# Side-chain choices for an antibody against an AadA domain protein

The target is an adenylyltransferase AadA C-terminal domain-containing protein from Actinomycetes, possibly just one domain of it. Its site is mostly helical, with nonpolar side chains lying among acidic and basic ones.

Target sequence: MLADLPHDTRNVLLTLARVWTTLGTGTIVAKDSAADWVLARLAPEHRPVLEFARELYLTTAYADETWPDELKAQVGPHVDEVLTQIRRLHDTLA

Starting antibody Fv: VH: QVQLVQSGAEVKKPGASVKVSCKASGYTFTSNAMHWVRQAPGQGLEWMGYIFPKVGSTKYNEKFKGKATMTSDTSASTAYMELSSLRSDDTAVYYCAREKYPSGLTLDYWGQGTTVTVSS VL: DIVMTQSPSTLSASVGDRVTITCKASQSIYKYLAWYQQKPGKAPKLLISDASTLQSGVPSRFSGSGSGTEFTLTISSLQPDDFATYFCQQYLIYPLTFGQGTKLEIK

Folding the sequences together gives this model.
């Protein structure tokens, strides 16, 4: 999954959103619904990357995915924050 | 001491525009998203959207896309909301409100409100 | 959009009374609910987040409870300063939505 981040950025980000939502709610939901749930839980600095991924998912053919350079730079920090939140939640459920 | 001070009341005719300002002090302006909430006379609260000043990113309630434009000036620690093509049903008090961090999306400090009246 | 419905619309009470205001969500919002107090001519003030967490500086006579679709705000012994309109707000998903308000009036 994370090894695909450079080539399949939108799908990796939305899959991470689904992982977090499933741990947080116990419910498996569509990728756009998961993004909406996660966007309400992210600090504002981490929202733009997922908003863009969500809009790409809703509007853009898979093969046509492109990212502005400033958003590309935010992808790494976004993934790190989401993984941190997933790990924290998993640890509290244990 | 966190404070949000909004611009004064406005009276406008239908079709005009208005730009409301919200000057922040007592915290680092770029650390928090700034939300806009309206309250029509005798009505409840309605969320309009937010701006995150650090990068200028916005999110709008779909109801207000095309009506409201949110901007900020980080050097002045000021958020703005412009309402275009005003109609009588845009008459309301408009609040800016700071998003609480890290809990997100609760609004811990509010401006005093700006009354916008649209009448012929 | 998640619809938030408050009851009652208006509540008359006396100083010293215990009062309860109810907020119902159109779908489960888990604990992602806040309560606000608004006095006439003033901006709302945040009282409670996460359904039950009191904000700093809010008197302990205020409490919140509930999860899922039904939530309550309780004032254990009503004071003169508490006569106001109260709003709930959900923040499970965008758009953020508020209840229509409950006006608490002096009897």
């Amino acid at each position: 999954m994370l090894a695909d981040l450079p080539h399949d950025t939108r799908n990796v980000l939305l899959t991470l959103a689904r992982v977090w939502t499933t741990l947080g709610t116990g419910t498996i939901v569509a990728k756009d619904s998961a993004a909406d749930w996660v966007l309400a839980r992210l600090a504002p600095e981490h929202r733009p990357v997922l908003e863009f991924a969500r809009e790409l998912y809703l509007t853009t053919a898979y093969a046509d995915e492109t990212w502005p350079d400033e958003l590309k730079a935010q992808v790494g920090p976004h993934v790190d924050e989401v993984l941190t939140q997933i790990r924290r939640l998993h640890d509290t459920l244990a | 001491q966190v404070q949000l001070v909004q611009s004064g009341a406005e009276v406008k005719k239908p079709g005009a525009s208005v730009k409301v300002s919200c000057k922040a002090s007592g915290y680092t302006f770029t650390s928090n998203a700034m939300h806009w909430v309206r309250q029509a006379p005798g009505q409840g609260l309605e969320w309009m959207g937010y701006i995150f000043p650090k990068v200028g990113s916005t999110k709008y309630n779909e109801k207000f896309k095309g009506k409201a434009t949110m901007t900020s000036d980080t050097s002045a620690s000021t958020a703005y909301m412009e309402l275009s093509s005003l109609r009588s049903d845009d008459t309301a008090v408009y609040y800016c409100a700071r998003e609480k961090y890290p809990s997100g999306l609760t609004l811990d400090y509010w401006g005093q409100g700006t009354t916008v009246t649209v009448s012929s | 959009d998640i619809v938030m419905t408050q009851s009652p619309s208006t509540l008359s009470a006396s100083v010293g009374d215990r009062v309860t205001i109810t907020c119902k969500a159109s779908q489960s919002i888990y604990k992602y609910l806040a309560w606000y107090q608004q006095k006439p001519g003033k901006a709302p003030k945040l009282l409670i987040s996460d359904a039950s967490t009191l904000q700093s500086g809010v008197p302990s006579r205020f409490s919140g409870s509930g999860s899922g679709t039904e939530f309550t705000l309780t004032i254990s012994s009503l004071q003169p300063d508490d006569f106001a309109t109260y709003f709930c707000q959900q923040y499970l998903i965008y758009p953020l939505t508020f209840g229509q308000g409950t006006k608490l009036e002096i009897k």

Every structure and outcome here is computed, and none comes from an experiment. Numbering is sequential along each chain. Antibody residues are marked heavy or light, and all others belong to the target. Each candidate makes one replacement in the incumbent, the best design so far, and is compared with it.

## Glutamate in place of heavy Ser57

What does an acid do at this spot in CDR-H2?

Prediction: A large loss. Serine only grazes target Pro48, and with glutamate the antibody cannot be placed reliably. The added length or charge may be to blame, but the contacts do not say.

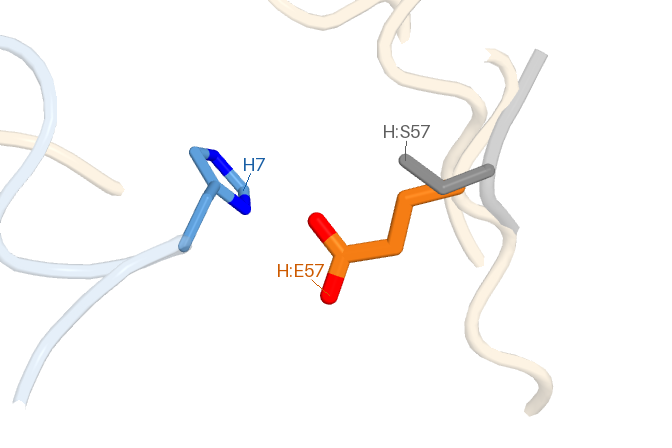
Glutamate in place of heavy Ser57 near target His7, with the incumbent laid onto the candidate's pose (old side chain gray, new orange, target residues blue). The close-ups each come from a single predicted structure, whose polar contacts are dashed; the description keeps to bonds found in a majority of the models.

## Phenylalanine in place of light Tyr94

How much does this CDR-L3 hydroxyl matter?

Prediction: Removing it ranks better, and the candidate becomes the incumbent. Tyrosine hydrogen-bonds to the backbone of target Leu39 and rests against Leu39 and Ala40. Phenylalanine keeps only the Leu39 packing, and heavy Lys59 stops packing against Glu51. Lost contacts hardly explain a gain, though burying the hydroxyl may cost more than its bond repays.

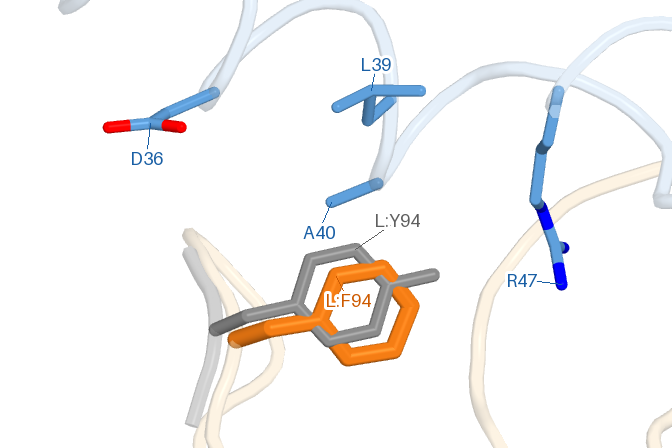
Phenylalanine in place of light Tyr94, with target Asp36, Leu39, Ala40 and Arg47.

## Proline in place of heavy Leu105

How does CDR-H3 respond to a more rigid residue?

Prediction: The modelled interaction gets much stronger, and proline is carried forward. Both residues touch target Ala40. Light Phe94 now also reaches Ala40 and Arg47, and heavy Lys54 forms a salt bridge with Glu45, which loses its hydrogen bond to heavy Tyr101. Proline restricts the backbone and plausibly holds the loop in a shape that fits.

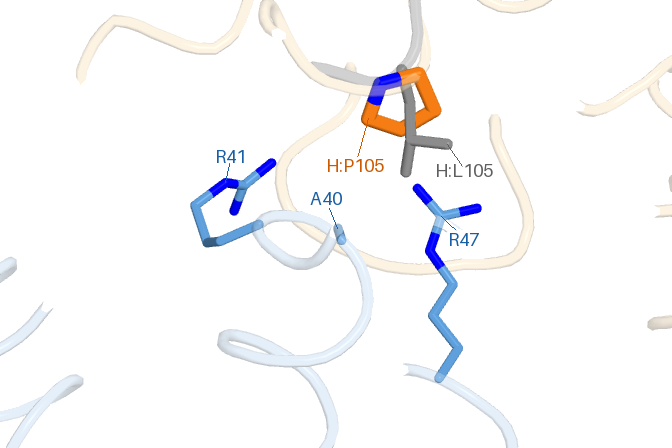
Proline in place of heavy Leu105, with target Ala40, Arg41 and Arg47.

## Arginine in place of heavy Pro105

What about a long, positive side chain here?

Prediction: It ranks far worse, so proline stays. The fit against target Ala40 gives way to an uncertain pose. Arginine removes the backbone restraint and may bring unwelcome bulk and charge near Arg41 and Arg47.

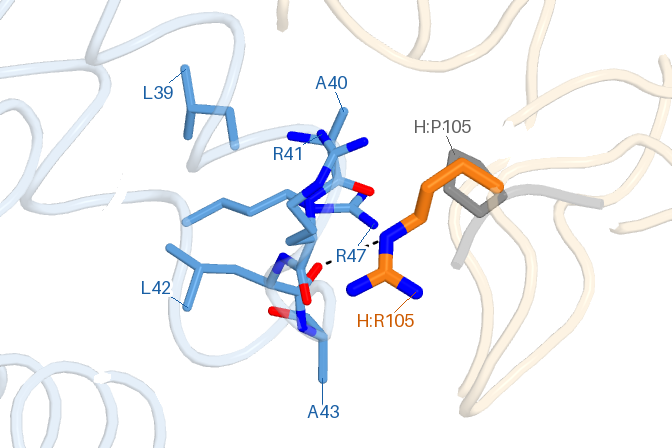
Arginine in place of heavy Pro105, with target Ala40, Arg41 and Arg47.

## Asparagine in place of light Tyr30

What follows when this CDR-L1 ring becomes a small amide?

Prediction: The replacement is tolerated, and the incumbent stays. Tyrosine leans on target Thr25, whereas asparagine finds no lasting partner. Elsewhere, two salt bridges and a packing contact disappear while contacts with Pro48 and Glu51 appear. These shifts may balance, or Thr25 may contribute little.

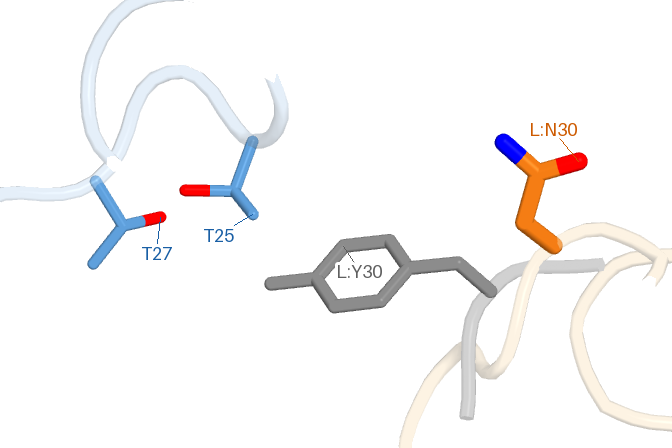
Asparagine in place of light Tyr30, with target Thr25 and Thr27.

## Tryptophan in place of heavy Phe52

How does a larger aromatic fare in CDR-H2?

Prediction: It severely impairs modelled binding. Phenylalanine lies against target Pro44 and Glu45, but the tryptophan candidate has no trustworthy pose. The space may suit only a single ring.

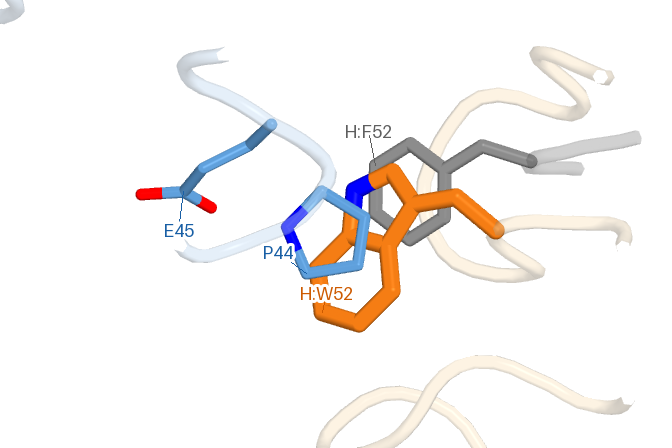
Tryptophan in place of heavy Phe52, with target Pro44 and Glu45.

## Leucine in place of light Phe94

Can a branched hydrocarbon do this ring's job?

Prediction: No, it ranks far worse. Phenylalanine spans target Leu39, Ala40 and Arg47, while leucine leaves the antibody's placement in doubt. The ring's reach and flat face probably matter beyond simple hydrophobicity.

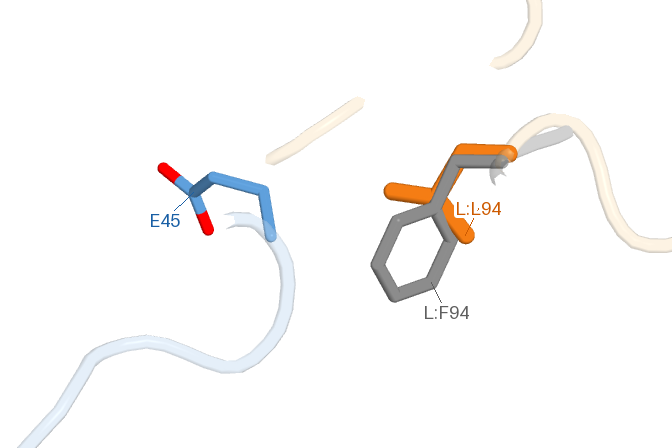
Leucine in place of light Phe94 near target Glu45, with the incumbent laid onto the candidate's pose.

## Isoleucine in place of light Leu92

Does moving a branch point in CDR-L3 make a difference?

Prediction: The modelled interaction gets weaker. Both isomers touch target Trp37 and hydrogen-bond to Arg41 through their backbone. The heavy chain trades a salt bridge with Glu45 for one with Asp36 and adds packing at Pro44 and Pro48. These contacts offer no clear cause for the loss.

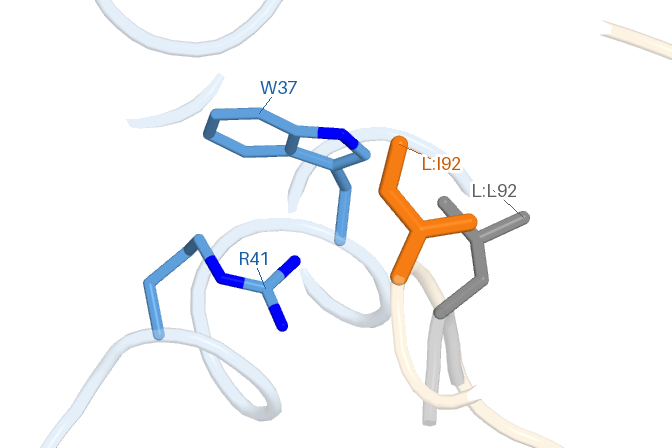
Isoleucine in place of light Leu92, with target Trp37 and Arg41.

## Glutamate in place of light Phe94

What happens when this ring becomes an acid?

Prediction: A large loss. The contacts with target Leu39, Ala40 and Arg47 give way to an unreliable pose. Although Arg47 offers an opposite charge, a carboxylate probably sits poorly against the two nonpolar residues.

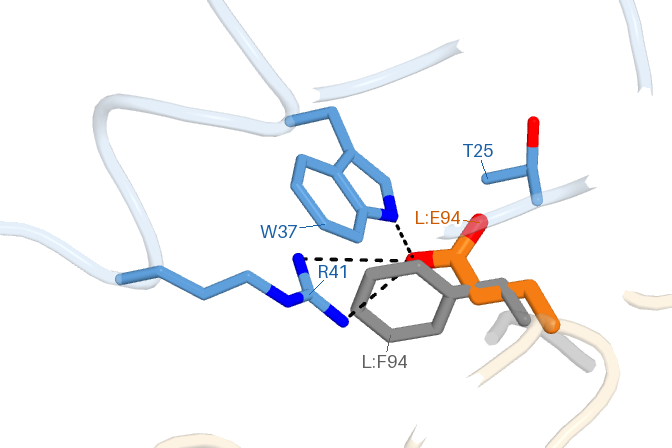
Glutamate in place of light Phe94 near target Thr25, Trp37 and Arg41, with the incumbent laid onto the candidate's pose.

## Threonine in place of heavy Pro105

Will another compact residue serve in CDR-H3?

Prediction: Threonine ranks worse. It still meets target Ala40, and heavy Tyr101 gains contact with Pro44, but light Phe94 loses Arg47. Since leucine, proline and threonine all reach Ala40, proline's advantage likely lies in loop shape.

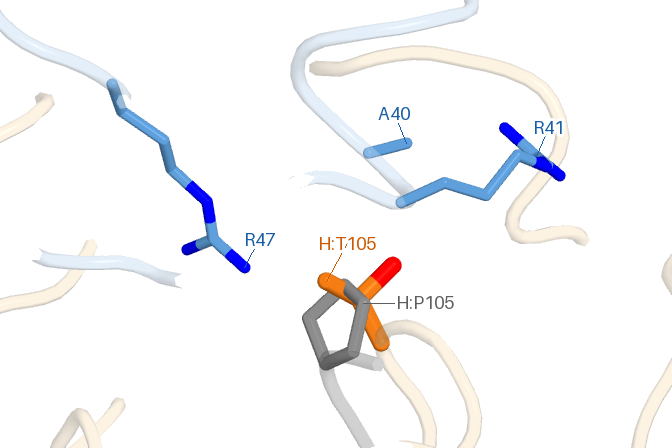
Threonine in place of heavy Pro105, with target Ala40, Arg41 and Arg47.

## Leucine in place of light Tyr30

How does an aliphatic side chain compare in CDR-L1?

Prediction: It ranks about level, so tyrosine is retained. Leucine takes over the contact with target Thr25, and nothing else shifts. Together with asparagine, this suggests a permissive position.

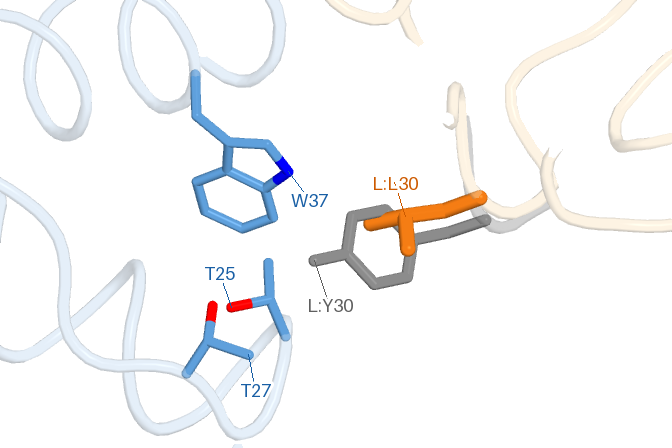
Leucine in place of light Tyr30, with target Thr25, Thr27 and Trp37.

## Histidine in place of light Tyr32

What does a smaller ring do two positions along?

Prediction: It is damaging. Both rings lie against target Arg41, but light Tyr30 leaves Thr25, and the heavy chain exchanges salt bridges with Glu45 and Glu51 for other contacts at Pro48 and Glu51. A similar exchange is tolerated with light Asn30, so poorer coverage of Arg41 may be the cause.

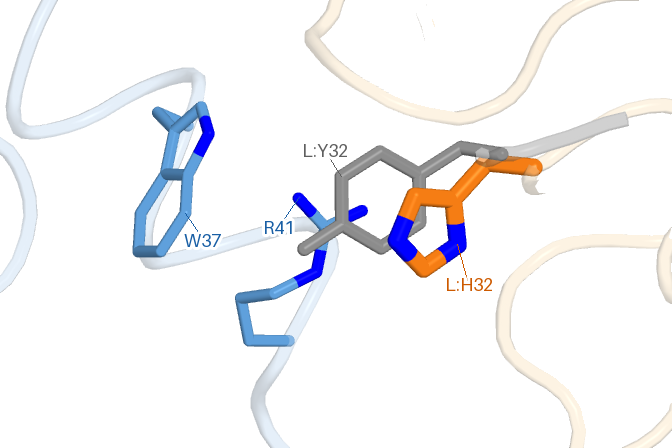
Histidine in place of light Tyr32, with target Trp37 and Arg41.

## Glycine in place of heavy Lys54

What if this CDR-H2 side chain is removed?

Prediction: The modelled interaction gets much weaker. Lysine pairs with target Glu45, glycine makes no steady contact, and light Phe94 loses Arg47. The light Asn30 candidate sheds both contacts without penalty, so glycine's flexibility may also be unsettling the loop.

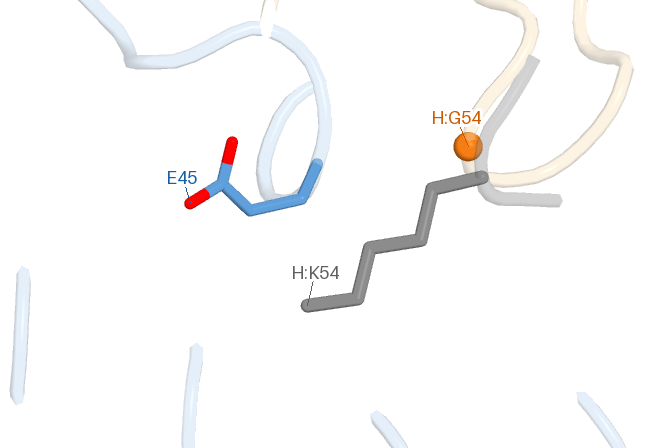
Glycine in place of heavy Lys54, with target Glu45.

## Methionine in place of light Leu92

How does an unbranched, flexible side chain do here?

Prediction: It ranks worse. Methionine preserves the packing against target Trp37 and the backbone bond to Arg41. Elsewhere, contacts form with Asp36, Leu39 and Pro48, while others with Thr25, Glu45 and Arg47 vanish. The antibody may sit differently, but no single cause stands out.

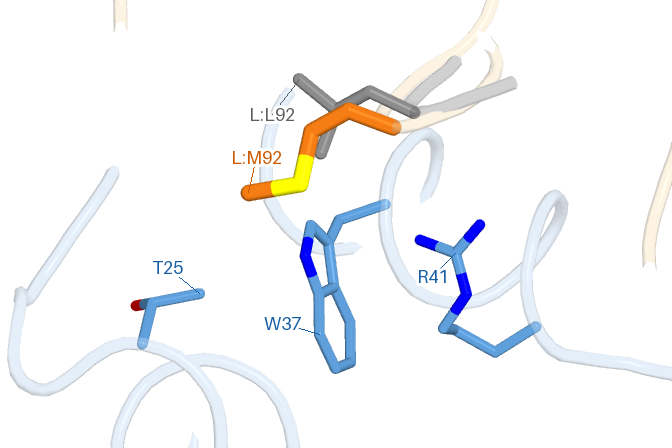
Methionine in place of light Leu92, with target Thr25, Trp37 and Arg41.

## Lysine in place of heavy Phe52

Does a positive charge suit this part of CDR-H2?

Prediction: It is highly damaging. Phenylalanine covers target Pro44 and Glu45, and although lysine could in principle pair with that acid, no dependable pose emerges. As with tryptophan, the likely problem is losing a well-fitted ring.

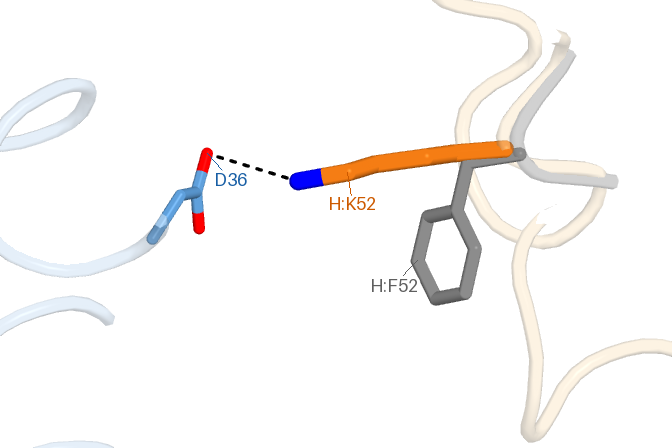
Lysine in place of heavy Phe52 near target Asp36, with the incumbent laid onto the candidate's pose.

## Aspartate in place of light Leu92

What does a short acid do at this CDR-L3 position?

Prediction: A gain, making this candidate the incumbent. Aspartate gives up target Trp37, keeps the backbone bond to Arg41 and adds a salt bridge with it. Heavy Tyr50 engages Glu51 and heavy Val55 meets Pro48, while salt bridges with Glu45 and Glu51 and the backbone bond from light Tyr91 to Arg41 lapse. Charge pairing, unavailable to leucine, isoleucine or methionine, plausibly explains the advantage.

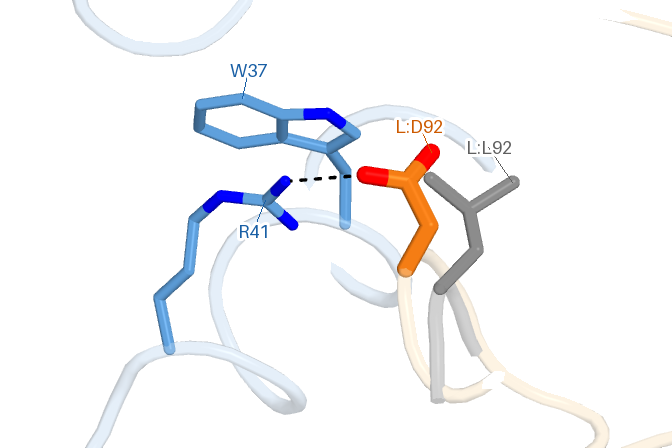
Aspartate in place of light Leu92, with target Trp37 and Arg41.

## What this target wants from a binder

The best design combines heavy Pro105, light Asp92 and light Phe94. It ranks far better than the start, and its interface is predicted with confidence.

Final sequence: VH: QVQLVQSGAEVKKPGASVKVSCKASGYTFTSNAMHWVRQAPGQGLEWMGYIFPKVGSTKYNEKFKGKATMTSDTSASTAYMELSSLRSDDTAVYYCAREKYPSGPTLDYWGQGTTVTVSS VL: DIVMTQSPSTLSASVGDRVTITCKASQSIYKYLAWYQQKPGKAPKLLISDASTLQSGVPSRFSGSGSGTEFTLTISSLQPDDFATYFCQQYDIFPLTFGQGTKLEIK

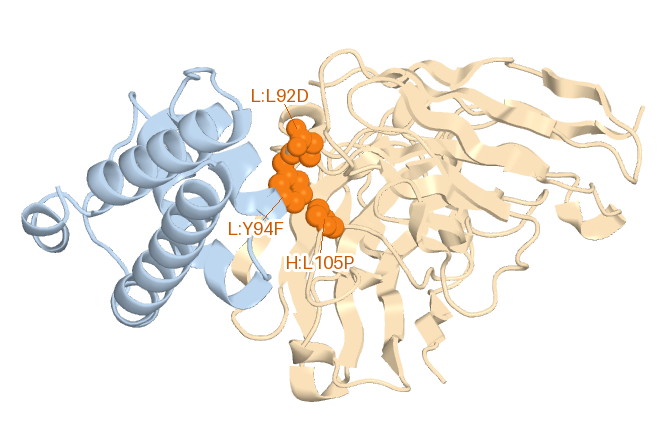
The whole final complex, with the target pale blue, the antibody pale orange and side chains that differ from the start as orange spheres.

The predictions favor close-fitting nonpolar side chains at three positions: phenylalanine at light 94 against target Leu39 and Ala40, proline at heavy 105 against Ala40, and phenylalanine at heavy 52 over Pro44 and Glu45. Around them, they favor complementary charge, notably aspartate at light 92 facing Arg41. The final model also pairs heavy Glu99 with Arg47, heavy Lys59 with Asp36, heavy Glu62 with Arg54 and heavy Lys65 with Glu55, though no candidate changes those residues.

Heavy Lys54 and light Tyr32 are each preferred to the one alternative tried, despite lacking steady contacts in the final model, while light 30 tolerates both of its replacements. The predictions argue against those two alternatives, glycine and histidine respectively, as well as glutamate at heavy 57, tryptophan or lysine at heavy 52, arginine, leucine or threonine at heavy 105, isoleucine or methionine at light 92, and loss of the aromatic ring at light 94.